Client: Here is the target, an FHA domain-containing protein: MHEDRMHDTTAVPAAVEDDHHGEILVELTGEQGETLVVSGERIPRVVLTRAPGAEIDDHIAIGTRDPRHLTLTVDGREATIKPGRGRLSRRSYRVDVRCAGTSYRLVPDSIPSSRLTRNGKRLGDFSSGGDRRVLAEWRAEAAVEPRDAAIGYALAAAFGTGGQPMWMMAVETVSEFLP

And the starting minibinder: MAKKKKVSQKEYDKIRRKIARAVRKKGDGPGAYYAWKIAQYYFNNIPIDSDTIEALEKFLKSVEKQ

Predicted starting complex, target first:
Amino acid sequence: MHEDRMHDTTAVPAAVEDDHHGEILVELTGEQGETLVVSGERIPRVVLTRAPGAEIDDHIAIGTRDPRHLTLTVDGREATIKPGRGRLSRRSYRVDVRCAGTSYRLVPDSIPSSRLTRNGKRLGDFSSGGDRRVLAEWRAEAAVEPRDAAIGYALAAAFGTGGQPMWMMAVETVSEFLP
Amino acid sequence: MAKKKKVSQKEYDKIRRKIARAVRKKGDGPGAYYAWKIAQYYFNNIPIDSDTIEALEKFLKSVEKQ
Repeated sequence: MHEDRMHDTTAVPAAVEDDHHGEILVELTGEQGETLVVSGERIPRVVLTRAPGAEIDDHIAIGTRDPRHLTLTVDGREATIKPGRGRLSRRSYRVDVRCAGTSYRLVPDSIPSSRLTRNGKRLGDFSSGGDRRVLAEWRAEAAVEPRDAAIGYALAAAFGTGGQPMWMMAVETVSEFLP
Repeated sequence: MAKKKKVSQKEYDKIRRKIARAVRKKGDGPGAYYAWKIAQYYFNNIPIDSDTIEALEKFLKSVEKQ
């Protein structure tokens, strides 16, 4: 009973139109919001799952940045995911993925947005308003593949996009060093 | 035409993308910070209809001004 009612009332899928890859569906499911799924007709299916026992951070959609509690698959094949610890710098909020010999990074580079790179080359920017509706803006020169897009949407949806501006980070840095 | 109309998801996504880009271009100052906070409020709290889209278009133009 609680499974059906909780699932039906709280887990609303978010669909967006990607300029290159058509409709992308992002779902955060499970009774504790532990499973994030990205799918679409023109992309591979990406699944990110939080294991039981993780200490939940409500500011993170998937609930944790601890890689020991995260499993990422792309079309059923396991990929390596290594989020940064998420401290003071924008770089600390990076999320690194290795999938089939390809390295991806999503990292905040502005207040609203994070850039996605593939093997060090910038593919585009992702933005989220904090509502799981993640939107991509691809570089005109980038040869974005369906897998690239699927991974980008998954990371941006699971961990958010954008970062605090430098003047806010400076205030937080002083607070941390002073008693 | 005077009545509220539903807005397609594609149209809404387009304006959101433009707003994110405009804020990105404003840099890291307080103006950009609060512009994004206002945008997030719209995205999370206000229903999607023609009035909201019109408000977002006006907001976008205000953000695009230097």

What is the site like?

Consultant: Target strands present I111, P112 and L135 among charged residues such as D109, D125, D131, R133 and E137, with a glycine loop at G129. Target R90, P165, W167 and M168 form a neighbouring patch. The binder approaches with helix 1, helix 2 and their connecting loop. All structures and binding effects here are computed, and would need experiments to confirm them.

Client: Binder A20 in helix 1 grazes target P112 and S127, and A32 in helix 2 grazes target I111. What do A20→G and A32→E do to affinity?

Consultant: They lower predicted affinity sharply. Neither gains a contact. Glycine may destabilize the helix, and glutamate may suit a nonpolar neighbour poorly. The starting sequence remains the working design, which changes only when a variant improves on it.

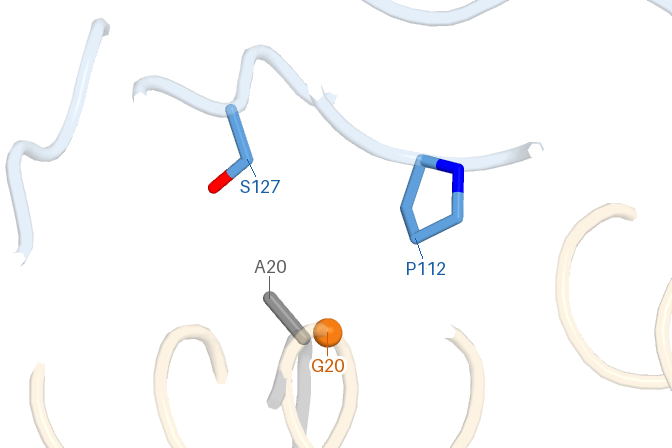
A20→G near target P112 and S127, with the old side chain gray, the new one orange and target residues blue. These views use one predicted model apiece and draw its polar contacts as dashes; some don't hold up in repeat predictions, and the text doesn't count them.

Client: Binder R16 in helix 1 pairs with target D131, hydrogen-bonds to the R133 backbone and touches L135. Loop residue D28 pairs with target R90 and touches P165. R16→F with D28→S: gain, loss, or wash?

Consultant: A large predicted loss. F16 lies against target S128, G129 and L135, while S28 keeps only a backbone hydrogen bond to target W167. Both salt bridges disappear, which probably explains it.

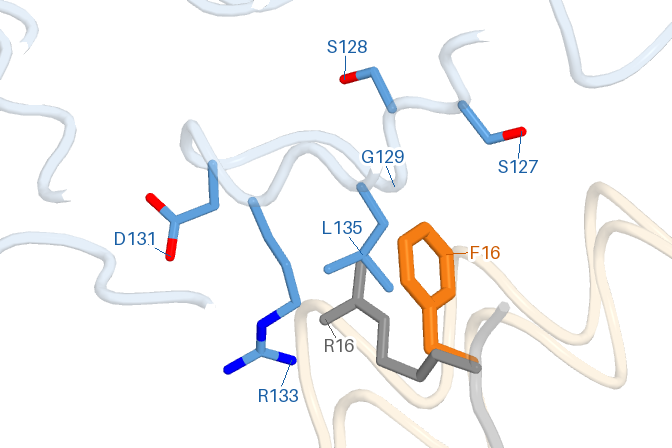
R16→F beside target S128, G129, D131, R133 and L135.

Client: In helix 1, binder K10 touches target E17, while R24 reaches target S110, S113 and D125 and pairs with E137. Does binding rise after K10→N and R24→N?

Consultant: No, predicted binding stays flat. N10 only grazes target E17, and N24 keeps just S110. The arginine's salt bridge looks dispensable, perhaps because binder R21 also pairs with target E137.

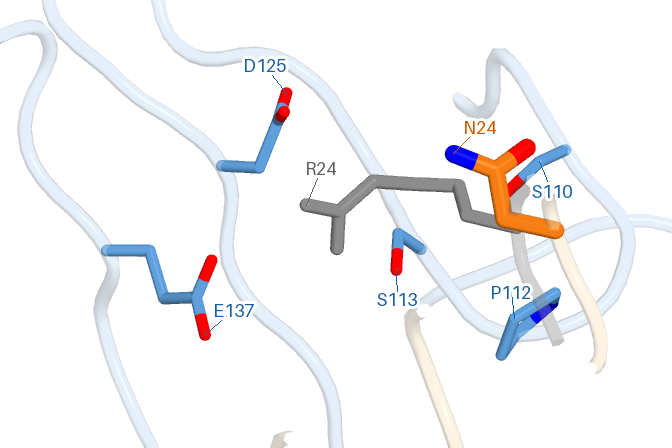
R24→N among target S110, S113, D125 and E137.

Client: Binder R17 in helix 1 hydrogen-bonds to the backbone at target E17 and A136 and touches E137. F43 in helix 2 skims target G129 and D131. With R17→L and F43→Y, which way would binding move?

Consultant: Upward, by prediction, and this becomes the working design. L17 rests on target L135, and Y43 settles against target G129. Nonpolar contact may be worth more here than the arginine's hydrogen bonds, though either substitution could be responsible.

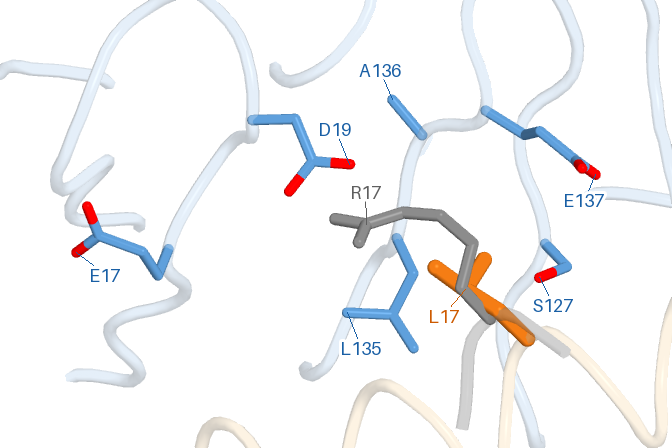
R17→L near target E17, L135, A136 and E137.

Client: Binder L17 now touches target L135, and D28 still pairs with target R90. What do L17→H and D28→L do to affinity?

Consultant: Predicted affinity drops steeply, and no reliable bound arrangement emerges. Histidine is a more polar partner for target L135, and leucine cannot pair with R90, so both are plausible causes.

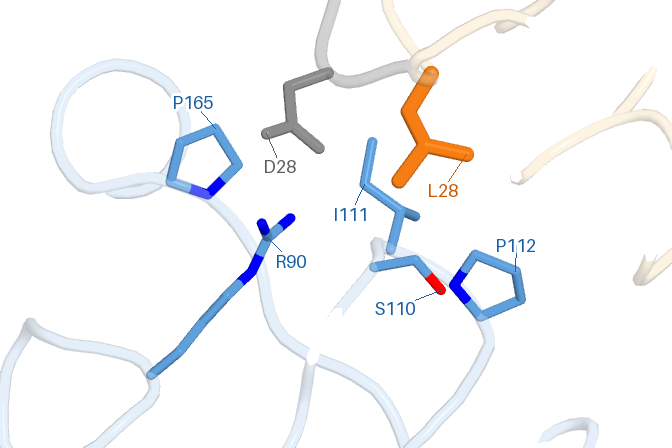
D28→L overlaid on the working design's pose, near target R90 and P165.

Client: Along helix 1, binder R16 pairs with target D131, A20 grazes target P112, S113 and S127, and R21 pairs with target E137. Quick check on R16→L, A20→K and R21→Y: gain, loss, or wash?

Consultant: A heavy predicted loss, with the binder's placement uncertain. The substitutions remove charged partners for target D131 and E137 and put a long side chain where room may be short. Their shares cannot be separated.

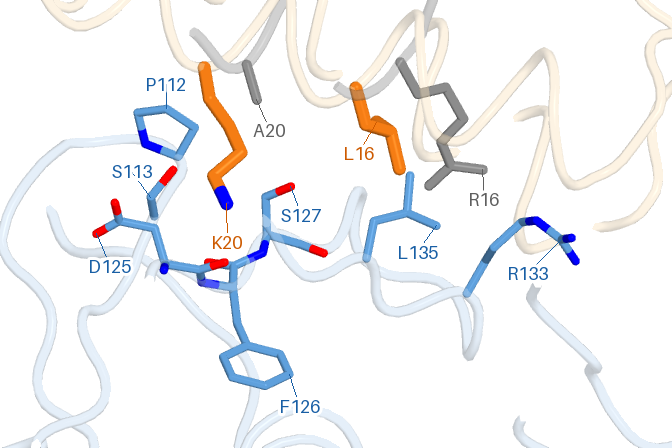
R16→L and A20→K overlaid on the working design's pose, near target P112, S127, R133 and L135.

Client: Binder Q9 in helix 1 leans on target R133, and A32 lightly touches target I111. Determine whether binding rises after Q9→L and A32→S.

Consultant: No, it is predicted to fall a long way. L9 and S32 only brush those partners, and binder Y43 and N44 lose target G129. Helix 2 may shift, but the local contacts do not explain so large a drop.

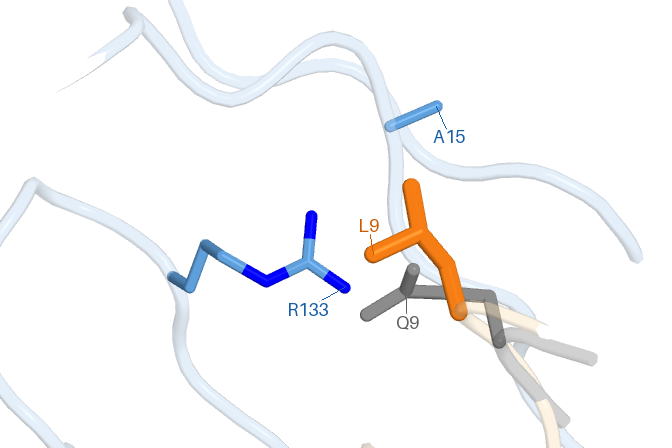
Q9→L near target A15 and R133.

Client: Binder R24 contacts target S110, S113 and E137, Y33 in helix 2 touches target Q164 and M168, and S50 in helix 3 has no steady partner. Suppose we take R24→K, Y33→Q and S50→I. Where does binding go?

Consultant: Probably nowhere; the prediction is flat. K24 forms salt bridges with target D109 and D125, Q33 merely grazes target I111, and I50 stays clear. New charge pairs may offset lost aromatic contact. The working design stands.

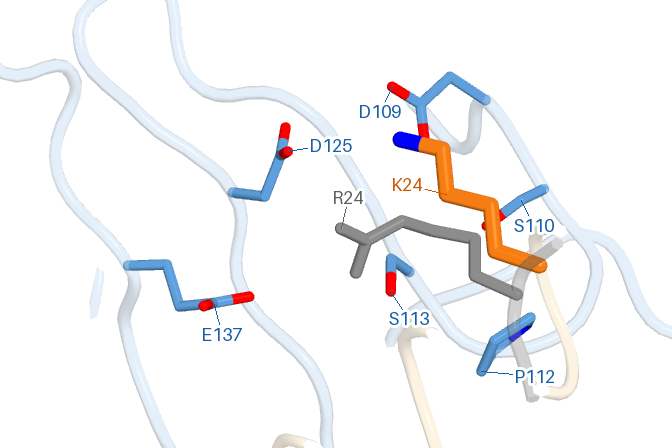
R24→K among target D109, S110, D125 and E137.

Client: Binder D13 in helix 1 pairs with target R133 and touches L135. A20 sits by target P112, and Y33 by target Q164 and M168. How do D13→L, A20→V and Y33→F affect affinity?

Consultant: They greatly lower predicted affinity, leaving no dependable pose. Phenylalanine removes only a hydroxyl, so losing the partner for target R133, or crowding position 20, seems likelier to matter.

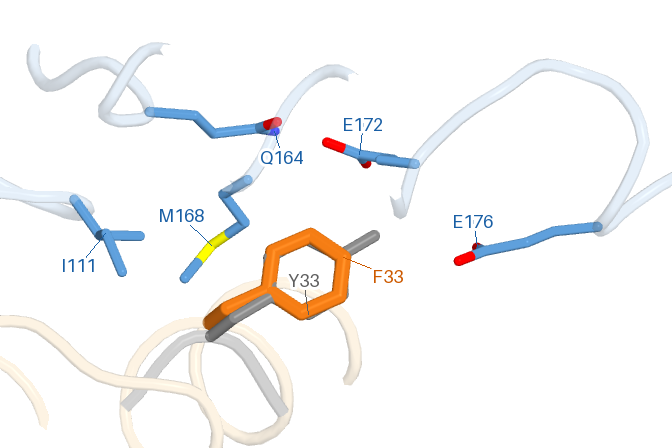
Y33→F near target I111, Q164 and M168.

Client: Binder R16 holds target D131, A32 borders target I111, and Q40 in helix 2 touches target G129. R16→Y, A32→E and Q40→T: gain, loss, or wash?

Consultant: A large predicted loss, without a convincing complex. Positions 16 and 32 both figured in earlier losses. Threonine also favors helices less than glutamine does, so all three are suspects.

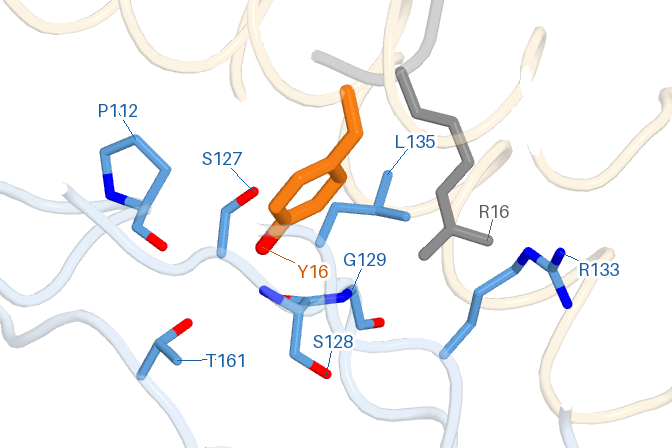
R16→Y overlaid on the working design's pose, near target S128, G129, R133 and L135.

Client: Binder L17 touches target L135, R24 pairs with target E137, and W36 in helix 2 covers target I111 and P112. Does binding rise after L17→M, R24→L and W36→V?

Consultant: No, predicted binding falls sharply and the pose becomes unreliable. Valine probably covers target I111 and P112 poorly, and leucine at 24 would face acidic residues, though no substitution is isolated.

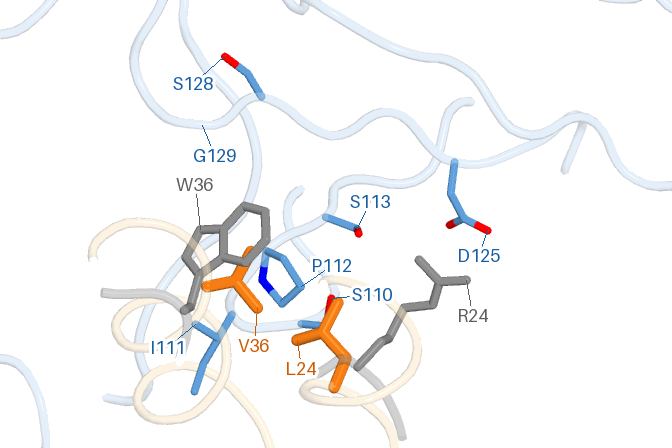
R24→L and W36→V overlaid on the working design's pose, near target S110, I111, P112 and D125.

Client: Take binder R24 and W36 again, with those same contacts, plus F59 in helix 3, which has no steady target contact. Which direction would R24→K, W36→F and F59→L move binding?

Consultant: Upward in the prediction, giving a new working design. K24 pairs with target D109 and D125, despite nearby R122. F36 still covers target I111 and P112, binder A20 settles on P112, and binder V23 and Y33 now reach I111. L59 stays off the target. A closer fit may explain the gain, but lysine also appeared in a flat variant, so credit belongs to the combination.

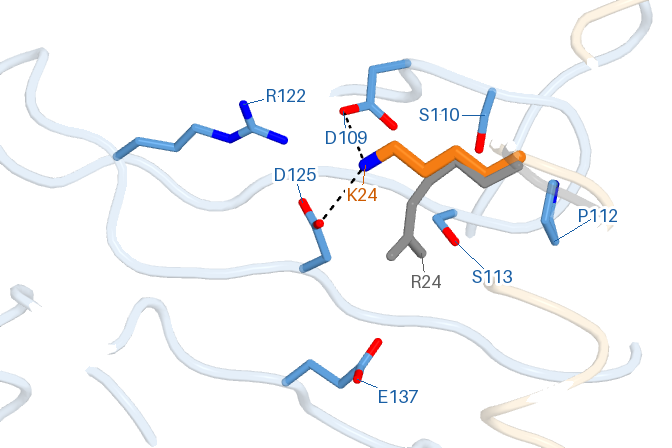
R24→K among target D109, S110, R122, D125 and E137.

Client: Binder L17 now touches target L135 and E137, and Y33 meets target I111, P165, W167 and M168. What do L17→V and Y33→F do to affinity?

Consultant: Nothing meaningful; predicted affinity holds steady. Both keep the same partners, suggesting that nonpolar contact is enough and the tyrosine hydroxyl is optional.

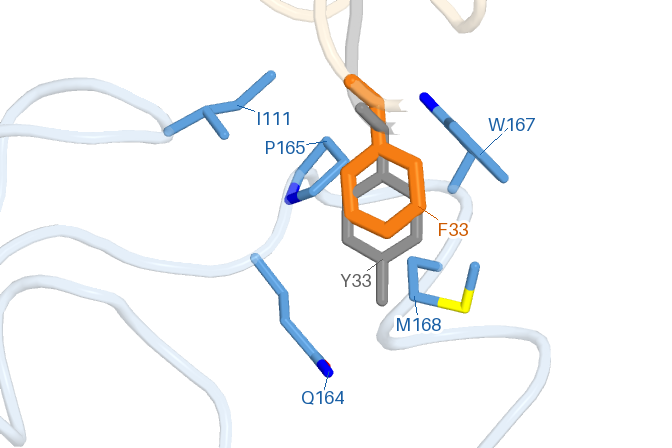
Y33→F against target I111, P165, W167 and M168.

Client: Binder A20 rests on target P112, N44 in helix 2 hydrogen-bonds to the backbone of target G129, and loop residue D49 has no steady partner. A20→V, N44→A and D49→T: gain, loss, or wash?

Consultant: A predicted loss. V20 adds contact with target S127, but A44 loses the hydrogen bond and binder K24 loses target D109. T49 stays clear. The missing polar contacts may outweigh the extra packing.

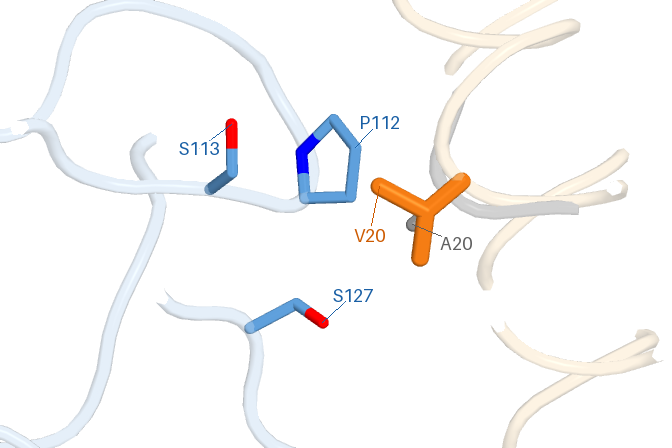
A20→V near target P112, S113 and S127.

Client: Binder M1 is off the interface, R16 engages target D131 and R133, and Y33 lies against the target's W167 patch. Determine whether binding rises after M1→P, R16→Y and Y33→L.

Consultant: No, it is predicted to fall steeply. P1 makes no steady contact. Y16 trades the salt bridge for a hydrogen bond to the backbone of target S128. L33 leaves target P165 and W167 for Q164 and V171, and binder D28 loses its bond to W167. Loosening both regions together is the likely cost.

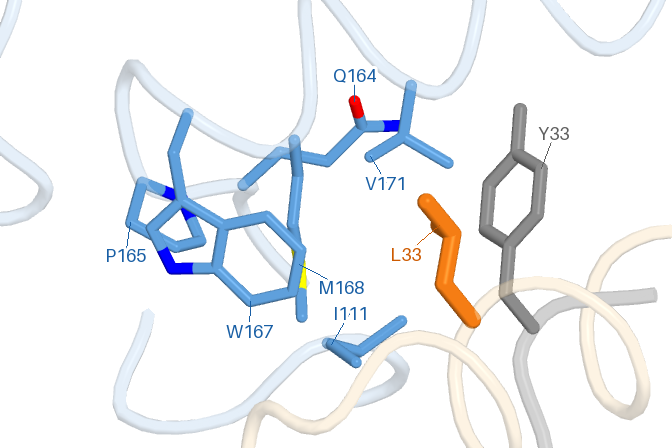
Y33→L among target I111, Q164, P165, W167, M168 and V171.

Client: In helix 2, binder P30 touches target W167, and F36 covers target I111 and P112. If the working design acquires P30→K and F36→W, where does binding go?

Consultant: Probably nowhere; predicted binding stays level. K30 loses target W167, while W36 keeps I111 and P112. Either aromatic ring seems adequate at 36, and the proline contact looks minor.

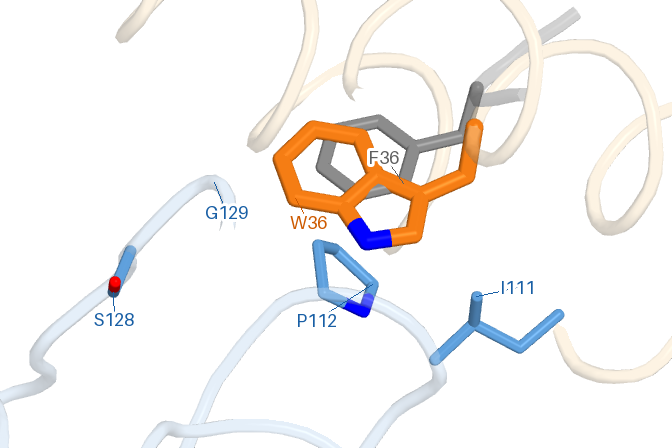
F36→W against target I111 and P112.

Client: Binder Y12 in helix 1 has no steady partner, Y34 in helix 2 touches target W167, and N44 bonds to target G129. What do Y12→L, Y34→E and N44→A do to affinity?

Consultant: They lower predicted affinity. None of the new residues holds a target contact. Both variants with N44→A decline, suggesting that its hydrogen bond helps, although losing the ring at 34 could contribute.

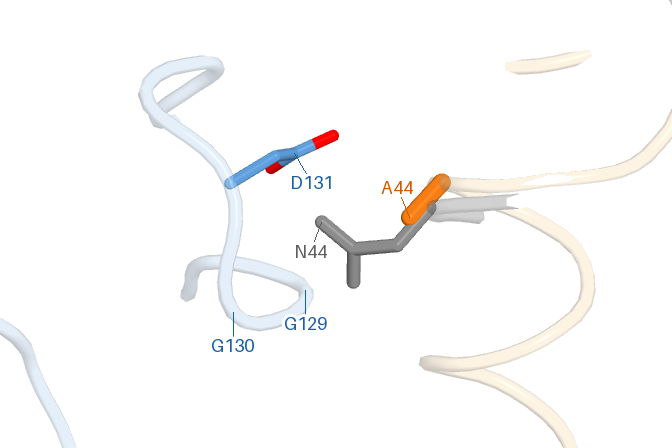
N44→A beside target G129, G130 and D131.

Client: Binder R16 engages target D131, R133 and L135, while D51 in helix 3 is off the interface. R16→Y with D51→G: gain, loss, or wash?

Consultant: A predicted loss. Y16 again turns to target S128 and G129, giving up D131. Every variant replacing R16 declines, which points to the arginine, though glycine could also weaken helix 3.

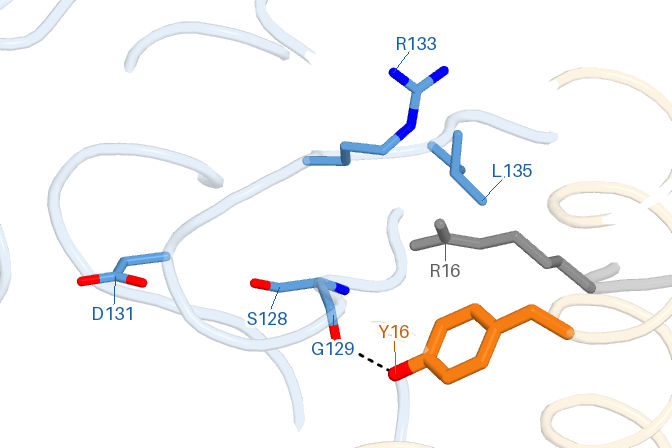
R16→Y among target S128, G129, D131, R133 and L135.

Client: Which design comes out best?

Consultant: The working design carrying R17→L, R24→K, W36→F, F43→Y and F59→L. It is predicted to bind far better than the start, with a confidently modelled interface.

Its sequence is: MAKKKKVSQKEYDKIRLKIARAVKKKGDGPGAYYAFKIAQYYYNNIPIDSDTIEALEKLLKSVEKQ

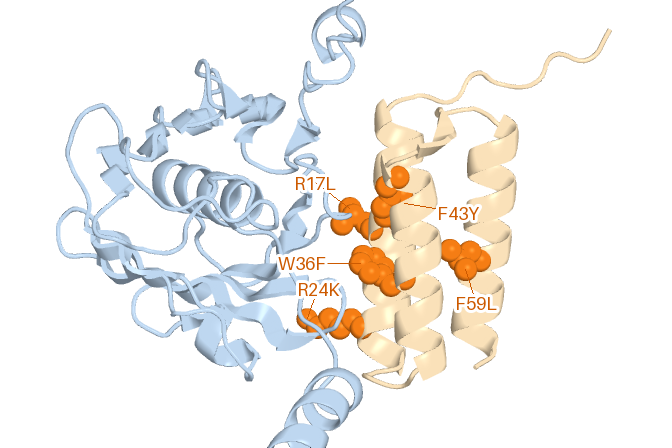
The final complex, with the target pale blue, the binder pale orange and side chains that differ from the start as orange spheres.

Client: So what does this target want from a binder?

Consultant: The predictions favor a nonpolar centre ringed by matched charges, although every variant combined substitutions, so individual roles are inferred. The centre takes an aromatic residue at binder 36 over target I111 and P112, leucine or valine at 17 against target L135, and preferably tyrosine or phenylalanine at 33 beside target W167.

Around it, they favor keeping binder R16 for target D131, D13 for target R133, D28 for target R90 and R21 for target E137, with Y43 and N44 against target G129. Lysine at binder 24 suits target D109 and D125, though that position is more forgiving.

Avoid replacing the alanines at binder 20 and 32, shrinking 36 to valine, or trading the salt bridges at 13, 16 and 28 for uncharged side chains. Every variant that did so has weaker predicted binding.